# Designing a binder for a phage head closure protein

How do you hold on to a surface that mixes exposed backbone, small hydrophobic patches and long, flexible charged side chains? Every polar group a binder covers gives up water and needs a partner in return, and every nonpolar group has to fit. That is our problem with the phage head closure protein from Bittarella massiliensis.

Here is the target, which may be one domain of the protein: MKIFDLRTTSPPGEVPVEELADTPAAVLRYKERMVGLTRQELAMQENINISHVLRCPLCTGVTTAQVAVMADGSQHNIRKVQTVDGPGLHEMDLTLERVARPYELR

And here is our starting minibinder: GEITIKLSDLDGEDISDYDIEDDEDWKKIIKIIIEVLRKQGFNVDYTEDTISFIFKDKDGNIITVAQMPNEILVYVVKDGKLIKRIIIKLN

Modelled complex:
Amino acid sequence: MKIFDLRTTSPPGEVPVEELADTPAAVLRYKERMVGLTRQELAMQENINISHVLRCPLCTGVTTAQVAVMADGSQHNIRKVQTVDGPGLHEMDLTLERVARPYELR
Amino acid sequence: GEITIKLSDLDGEDISDYDIEDDEDWKKIIKIIIEVLRKQGFNVDYTEDTISFIFKDKDGNIITVAQMPNEILVYVVKDGKLIKRIIIKLN
Repeated sequence: MKIFDLRTTSPPGEVPVEELADTPAAVLRYKERMVGLTRQELAMQENINISHVLRCPLCTGVTTAQVAVMADGSQHNIRKVQTVDGPGLHEMDLTLERVARPYELR
Repeated sequence: GEITIKLSDLDGEDISDYDIEDDEDWKKIIKIIIEVLRKQGFNVDYTEDTISFIFKDKDGNIITVAQMPNEILVYVVKDGKLIKRIIIKLN
């Protein structure tokens, strides 16, 4: 998956538009983490529709202000970043929600 | 500890424009990462298991790889403790 920052563009005389940055902030390989949602993830579904929970390498530059773009081109807001640090692990879980109206690329 | 290595100082293919999501590009990237790990004293071979972004060396260290703008990050974890961080600066 590719992780993008959002940027705001405001051509003169026009309404500001959010779009994906020109280049990814990070490119991560991942595993789908699903046998079922945790109690915390179930509580999140009161407010958001979780599309994915992914396990990927720990990357401190990835935040909830960024957008994940999957290999199929689908865009997902990053709703939670949970570090999985412990014996034998250096990973994080990303909780994603599908973007209803995709951001522009470029 | 932490070390930084310039890709230009390494023998091998220039991977600076490779896509970590492309499986063929990843195979080439991981070969370079394995050579870097060997030079740092880690006992690792290229195998089918090293195609993943997370794999083990022969001593049970866990290696994790991520790509950032202009760099590749390699983490080495032993017994739940980060023992090495390798930064490969891309061209």

All the structures and binding outcomes you will meet are computational estimates, and none has been measured. In each round, a script makes one or more swaps in the incumbent, the best design so far, and we compare the result with it.

## The edges of the site

We begin with I20->L, in a binder loop. The isoleucine rests against target V27 and makes a backbone hydrogen bond to target R29. The swap is predicted to be neutral, and the incumbent stays. Leucine keeps both contacts, presumably because it has the same size and character, and the hydrogen bond needs only the main chain.

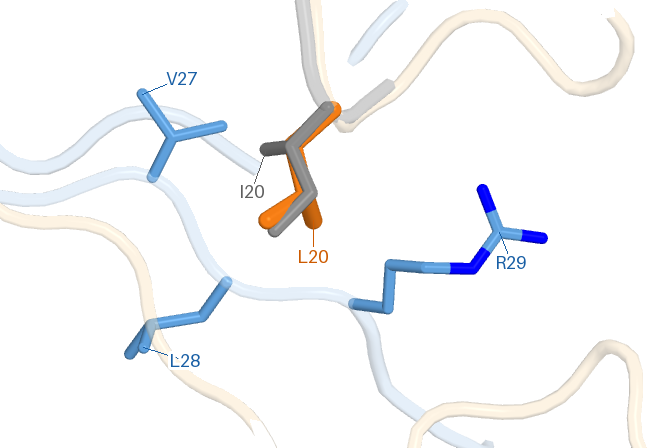
I20->L beside target V27, L28 and R29, with the old side chain in gray, the new one in orange and the target's residues in blue. Each close-up shows one of several predicted models, with close polar atoms joined by dashes; the text counts only contacts that most of the models share.

Next is Y75->F, on the binder's fourth strand, where the tyrosine leans on target H90. Computed binding holds steady, so we keep tyrosine. Phenylalanine meets the same histidine, which suggests that the hydroxyl adds little.

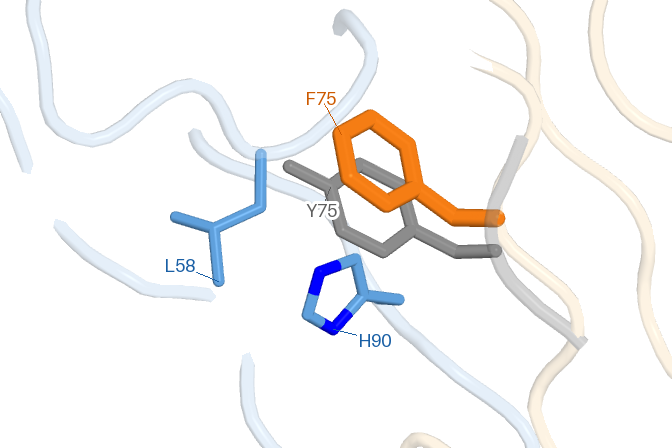
Y75->F with target L58 and H90.

## The central patch and the binder's far side

Round three is F53->M. This binder loop residue touches target R29, Y30, K31, C56 and P57. Predicted affinity falls, and the swap is dropped. The complex no longer has a reliable modelled arrangement, so we cannot read new contacts. Perhaps a flexible chain holds this patch less well than a rigid ring.

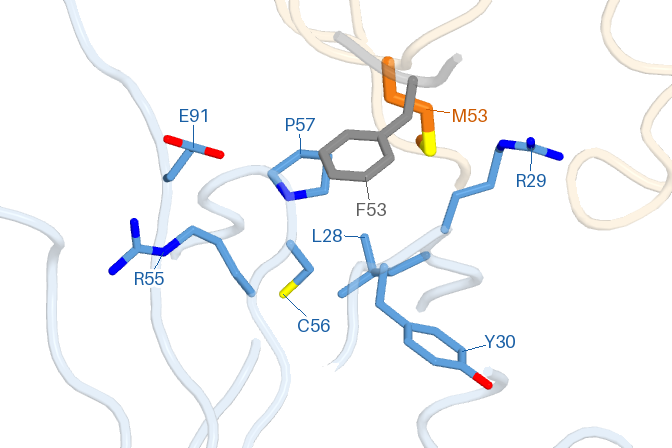
F53->M among target R29, Y30, R55, C56, P57 and E91.

Now K81->E reverses a charge on the binder's fifth strand, where the lysine has no lasting contact with the target. Predicted affinity is essentially unchanged, and lysine stays. Glutamate finds no steady partner either, so the position is probably too remote to matter.

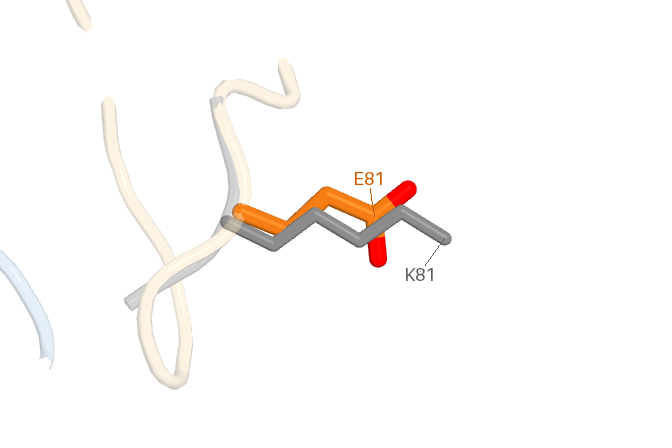
K81->E, with no target residue near enough to be drawn.

We return to the phenylalanine lying over target R29 through K31, C56 and P57, this time with F53->V. This is computed to be unfavorable and is set aside. Again the binder's placement is uncertain. Valine may give up much of the ring's reach while offering nothing in exchange.

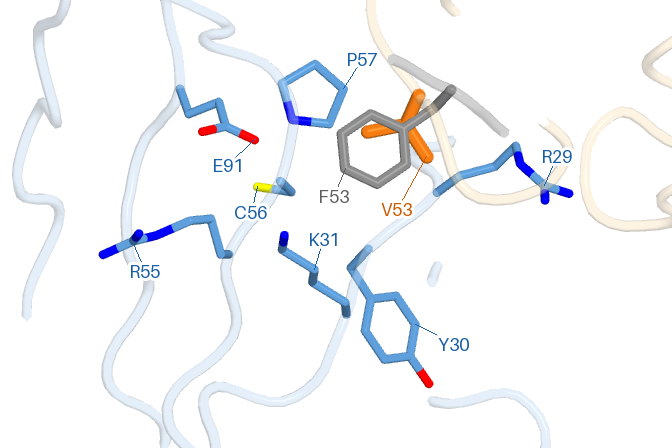
F53->V among target R29, Y30, K31, C56 and P57.

## The target's strand and the loops that face it

Round six is P69->A, just past the binder's third strand, where proline sits against target A25. Computed binding goes up, and we have a new incumbent. A69 makes a backbone-to-backbone hydrogen bond with A25, and binder Q67, already bonded to the backbone of target V27, now packs against that residue too. Proline has no amide hydrogen to donate and restricts the chain, so removing it likely lets the two strands pair further.

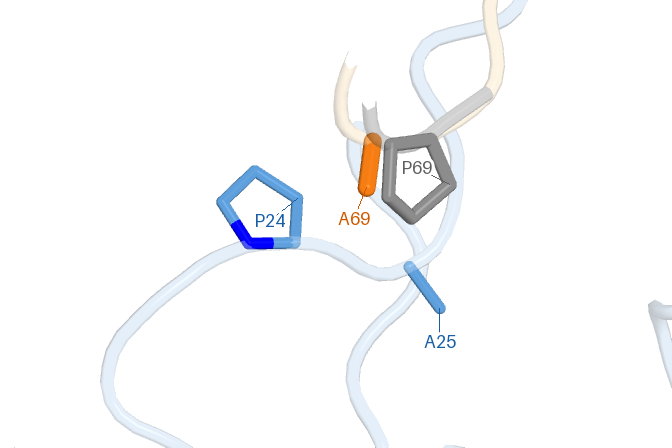
P69->A next to target P24 and A25.

Then comes F53->P. In this incumbent, the phenylalanine reaches target R55 and E91 as well as its earlier partners. The swap is predicted to be neutral, and we retain phenylalanine. Proline touches only R29 and P57, but binder E21 gains a backbone hydrogen bond to R29 and binder I54 settles against P57. Possibly proline fixes the loop in a useful shape that offsets the lost surface. Evidently a large aromatic is not the only solution.

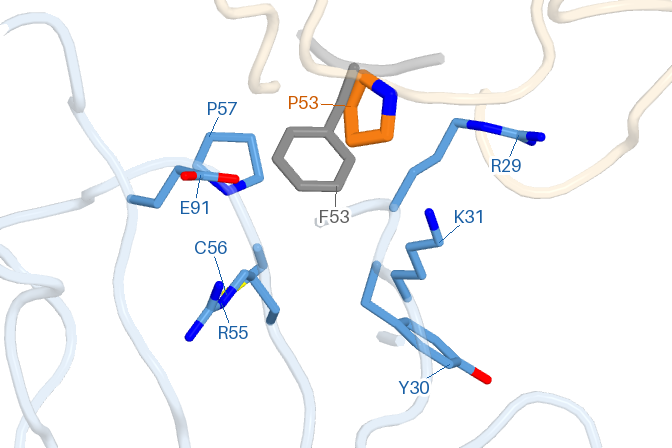
F53->P among target R29, Y30, K31, C56, P57 and E91.

Consider E21->F. This binder loop glutamate hydrogen-bonds to the backbone of target M1, forms a salt bridge with K2, and packs against both and against V27. Predicted affinity drops sharply, and the swap is discarded. No dependable bound structure emerges. A likely reason is that a nonpolar ring cannot accept the hydrogen bond or complement the positive charge at the start of the target chain.

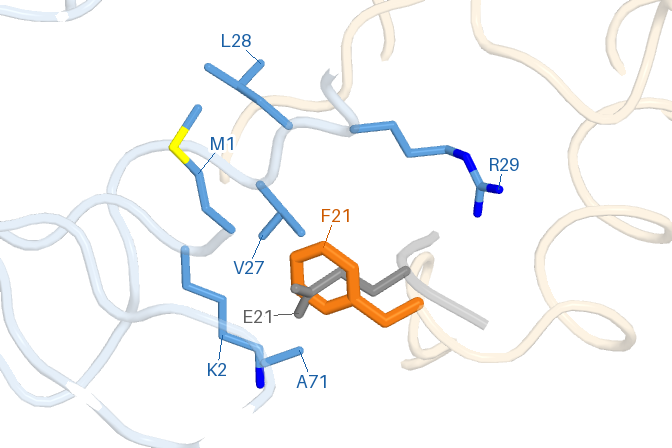
E21->F near target M1, K2, V27 and R29.

## The loop around the target's histidine

Round nine is V77->Y, on the binder's fourth strand, where valine touches target G88 and H90. This is computed to be strongly favorable and becomes the incumbent. The tyrosine packs on H90, and its neighbors adjust: binder I62 shifts from G88 to H90, while Y75 lets go of that histidine. Farther away, binder M68 reaches target G61, and D19 forms a salt bridge with target K2 as E21 loses its packing there. A broad ring plausibly suits the flat histidine, though the gain may be spread across these changes.

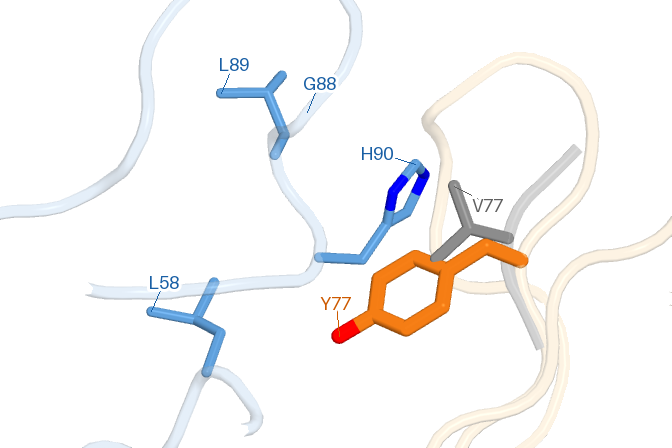
V77->Y beside target G88, L89 and H90.

What about I54->Y? On the binder's second strand, this isoleucine lies against target H90 and E91. Computed binding goes down steeply, so isoleucine stays. The tyrosine only grazes E91, and although binder E21 regains its packing on target K2, that does not compensate. The ring probably cannot fit where the compact side chain sat.

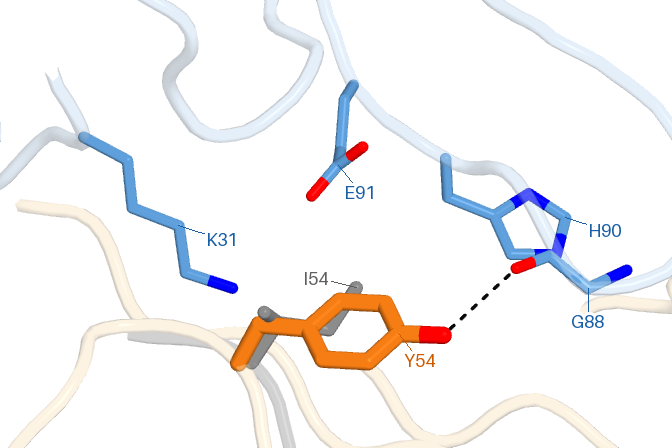
I54->Y near target K31, G88, H90 and E91.

Next, Y77->T replaces the binder's ring on target H90 with a small polar group. It is predicted to be highly deleterious, and we keep tyrosine. Threonine touches G88 instead. The binder picks up packing from T64 to target P57 and from A69 to A25, but loses the D19 salt bridge and the packing of Q67 on V27 and M68 on G61. Threonine is shaped like the original valine, and seems likewise too short to cover the histidine well.

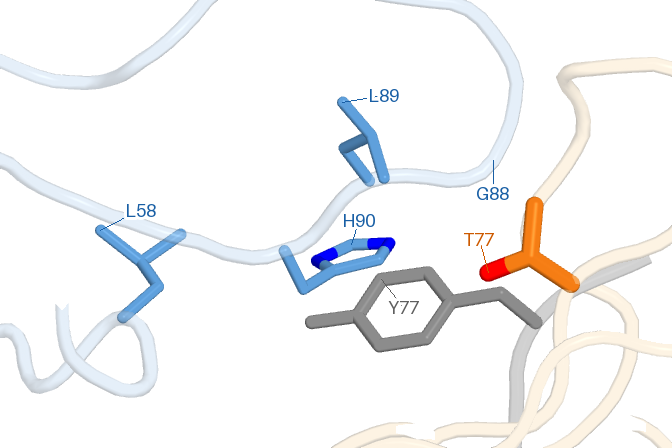
Y77->T beside target G88, L89 and H90.

## Along the strand, the central patch and the chain's start

Round twelve is Q67->A. The binder's glutamine pairs with target V27 through the backbone and also packs against it. Predicted affinity decreases, and the incumbent stands. Alanine preserves the hydrogen bond but not the packing. Binder D19 and M68 lose target K2 and G61, while E21 and A69 gain packing on K2 and A25. So the side chain appears to help seat the strand, even where the hydrogen bond belongs to the backbone.

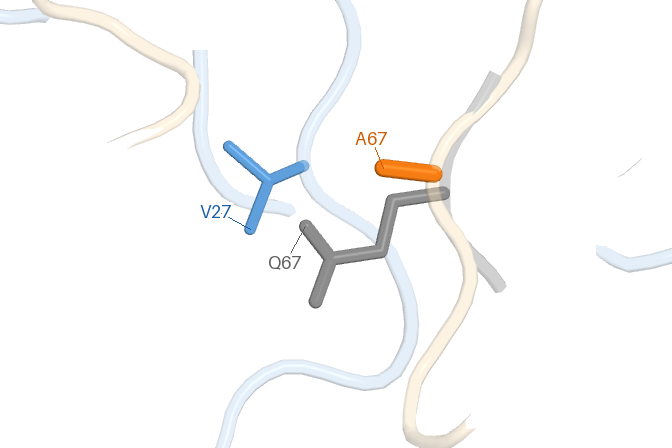
Q67->A against target V27.

Now F53->L, at the binder residue spanning target R29 through K31, R55 through P57, and E91. Computed binding goes down a long way, and leucine is rejected. The model cannot place the binder with confidence. Hydrophobicity alone seems insufficient: leucine, like methionine and valine, offers neither phenylalanine's flat face nor proline's hold on the backbone.

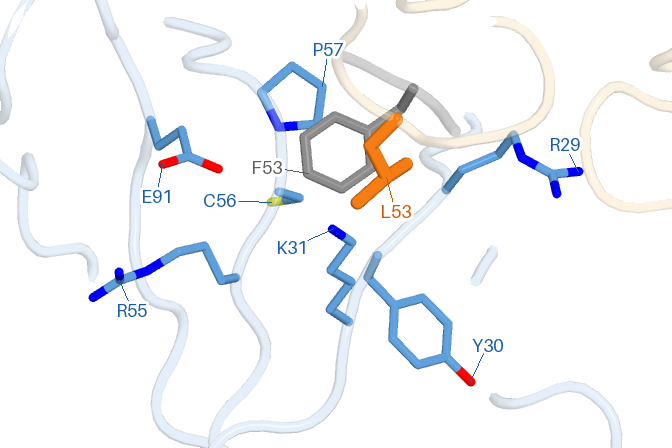
F53->L among target R29, Y30, K31, R55, C56, P57 and E91.

With E21->D, we shorten the binder acid that hydrogen-bonds to the backbone of target M1, packs against it and pairs with K2. Predicted affinity hardly moves, and glutamate remains. Aspartate keeps both M1 contacts but loses the salt bridge. That bridge therefore looks dispensable, perhaps because binder D19 also serves K2 in this incumbent.

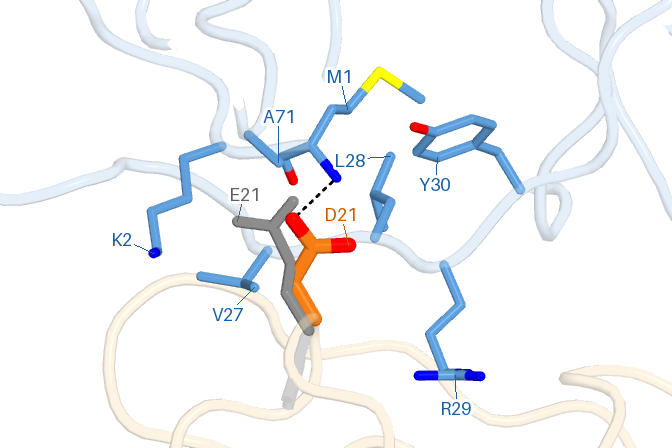
E21->D near target M1, K2, V27 and R29.

## The arginine, the proline and the histidine

Round fifteen combines I51->N and Y75->F. Binder I51, in a loop, only brushes target R29, and Y75 now has just a faint contact with target L58. Predicted affinity rises, and both swaps enter the incumbent. N51 makes a backbone hydrogen bond to R29, while F75 lightly touches L58 and C59. The new bond is a tempting explanation, since Y75->F alone was predicted to be neutral. But that was in a different design, and I51->N is never tested alone, so we cannot divide the credit.

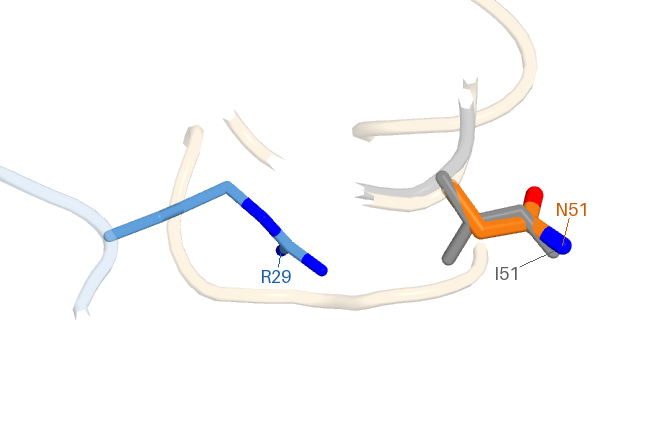
I51->N beside target R29.

Another pair is I62->S and A66->W, both on the binder's third strand. The isoleucine rests on target H90, and the alanine on target P57. Together they are computed to be very unfavorable, and neither is kept. Serine scarcely reaches G88 and H90, while tryptophan spreads over L28, P57 and C59. Both salt bridges to target K2 disappear, as does the contact of binder F53 with E91. Uncovering the histidine could be responsible, or the tryptophan could be wedging the partners out of position, or both.

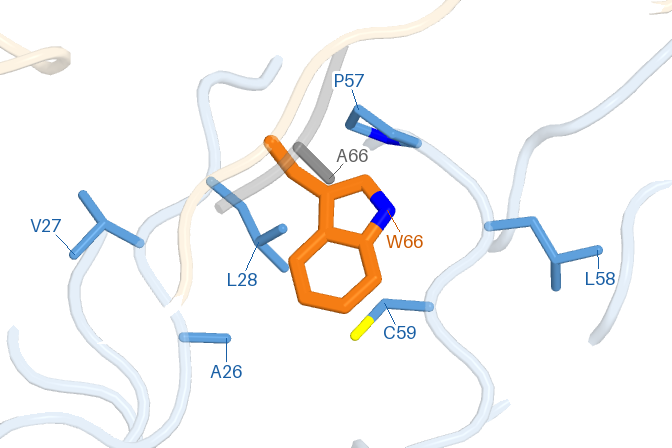
A66->W among target L28, P57 and C59.

In Y77->E, an acid replaces the binder's ring on target H90. Predicted affinity falls heavily, so tyrosine stays. Yet glutamate still packs on H90, and hydrogen-bonds both to it and to the backbone of L89. Binder T64 gains target P57, while the D19 salt bridge and the M68 contact with G61 vanish. The new bonds probably fail to repay the cost of stripping water from a charge and losing the ring.

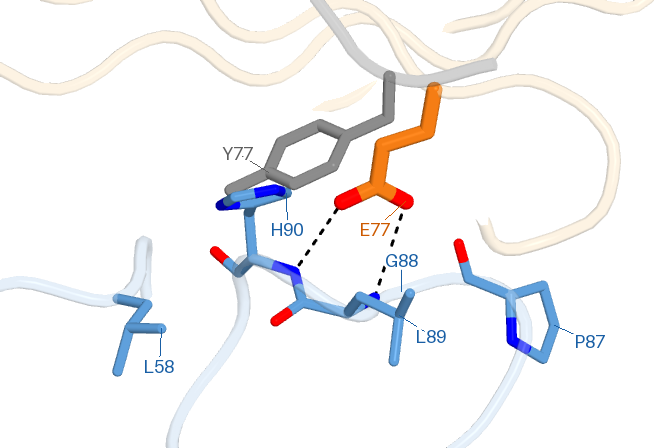
Y77->E beside target G88, L89 and H90.

## What this target asks of a binder

The best design overall carries I51->N, P69->A, Y75->F and V77->Y. Its interface is modelled with confidence, and its predicted binding is far better than at the start.

Its sequence is: GEITIKLSDLDGEDISDYDIEDDEDWKKIIKIIIEVLRKQGFNVDYTEDTNSFIFKDKDGNIITVAQMANEILVFVYKDGKLIKRIIIKLN

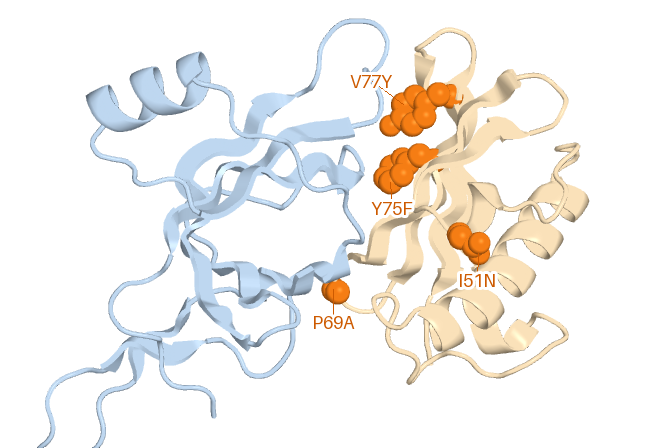
The final complex, with the target in pale blue, the binder in pale orange and the side chains that differ from the start as orange spheres.

The predictions favor a binder that pairs its backbone with the target's strand at A25 and V27. That calls for a residue such as alanine in place of proline at binder position 69, and a side chain at 67 long enough to lie on V27. At target H90, they favor tyrosine at binder 77 over valine, threonine or glutamate, with a compact hydrophobe at 54. Keeping I62 by the histidine and the small A66 over target P57 is prudent, although those two are only changed together.

Over the patch between target R29 and P57, the predictions favor phenylalanine at binder 53, tolerate proline, and disfavor methionine, valine and leucine. Binder 21 does best with an acid of either length facing target M1. In the final model, binder D19 pairs with target K2, while D23, W26 and the backbone bonds of I20 and N51 surround target R29. There is some latitude in the side chains at binder 20, 75 and 81. Above all, the predictions argue against putting bulky rings at 21 or 54, and against trading the ring on the histidine for a polar group, even one that adds hydrogen bonds.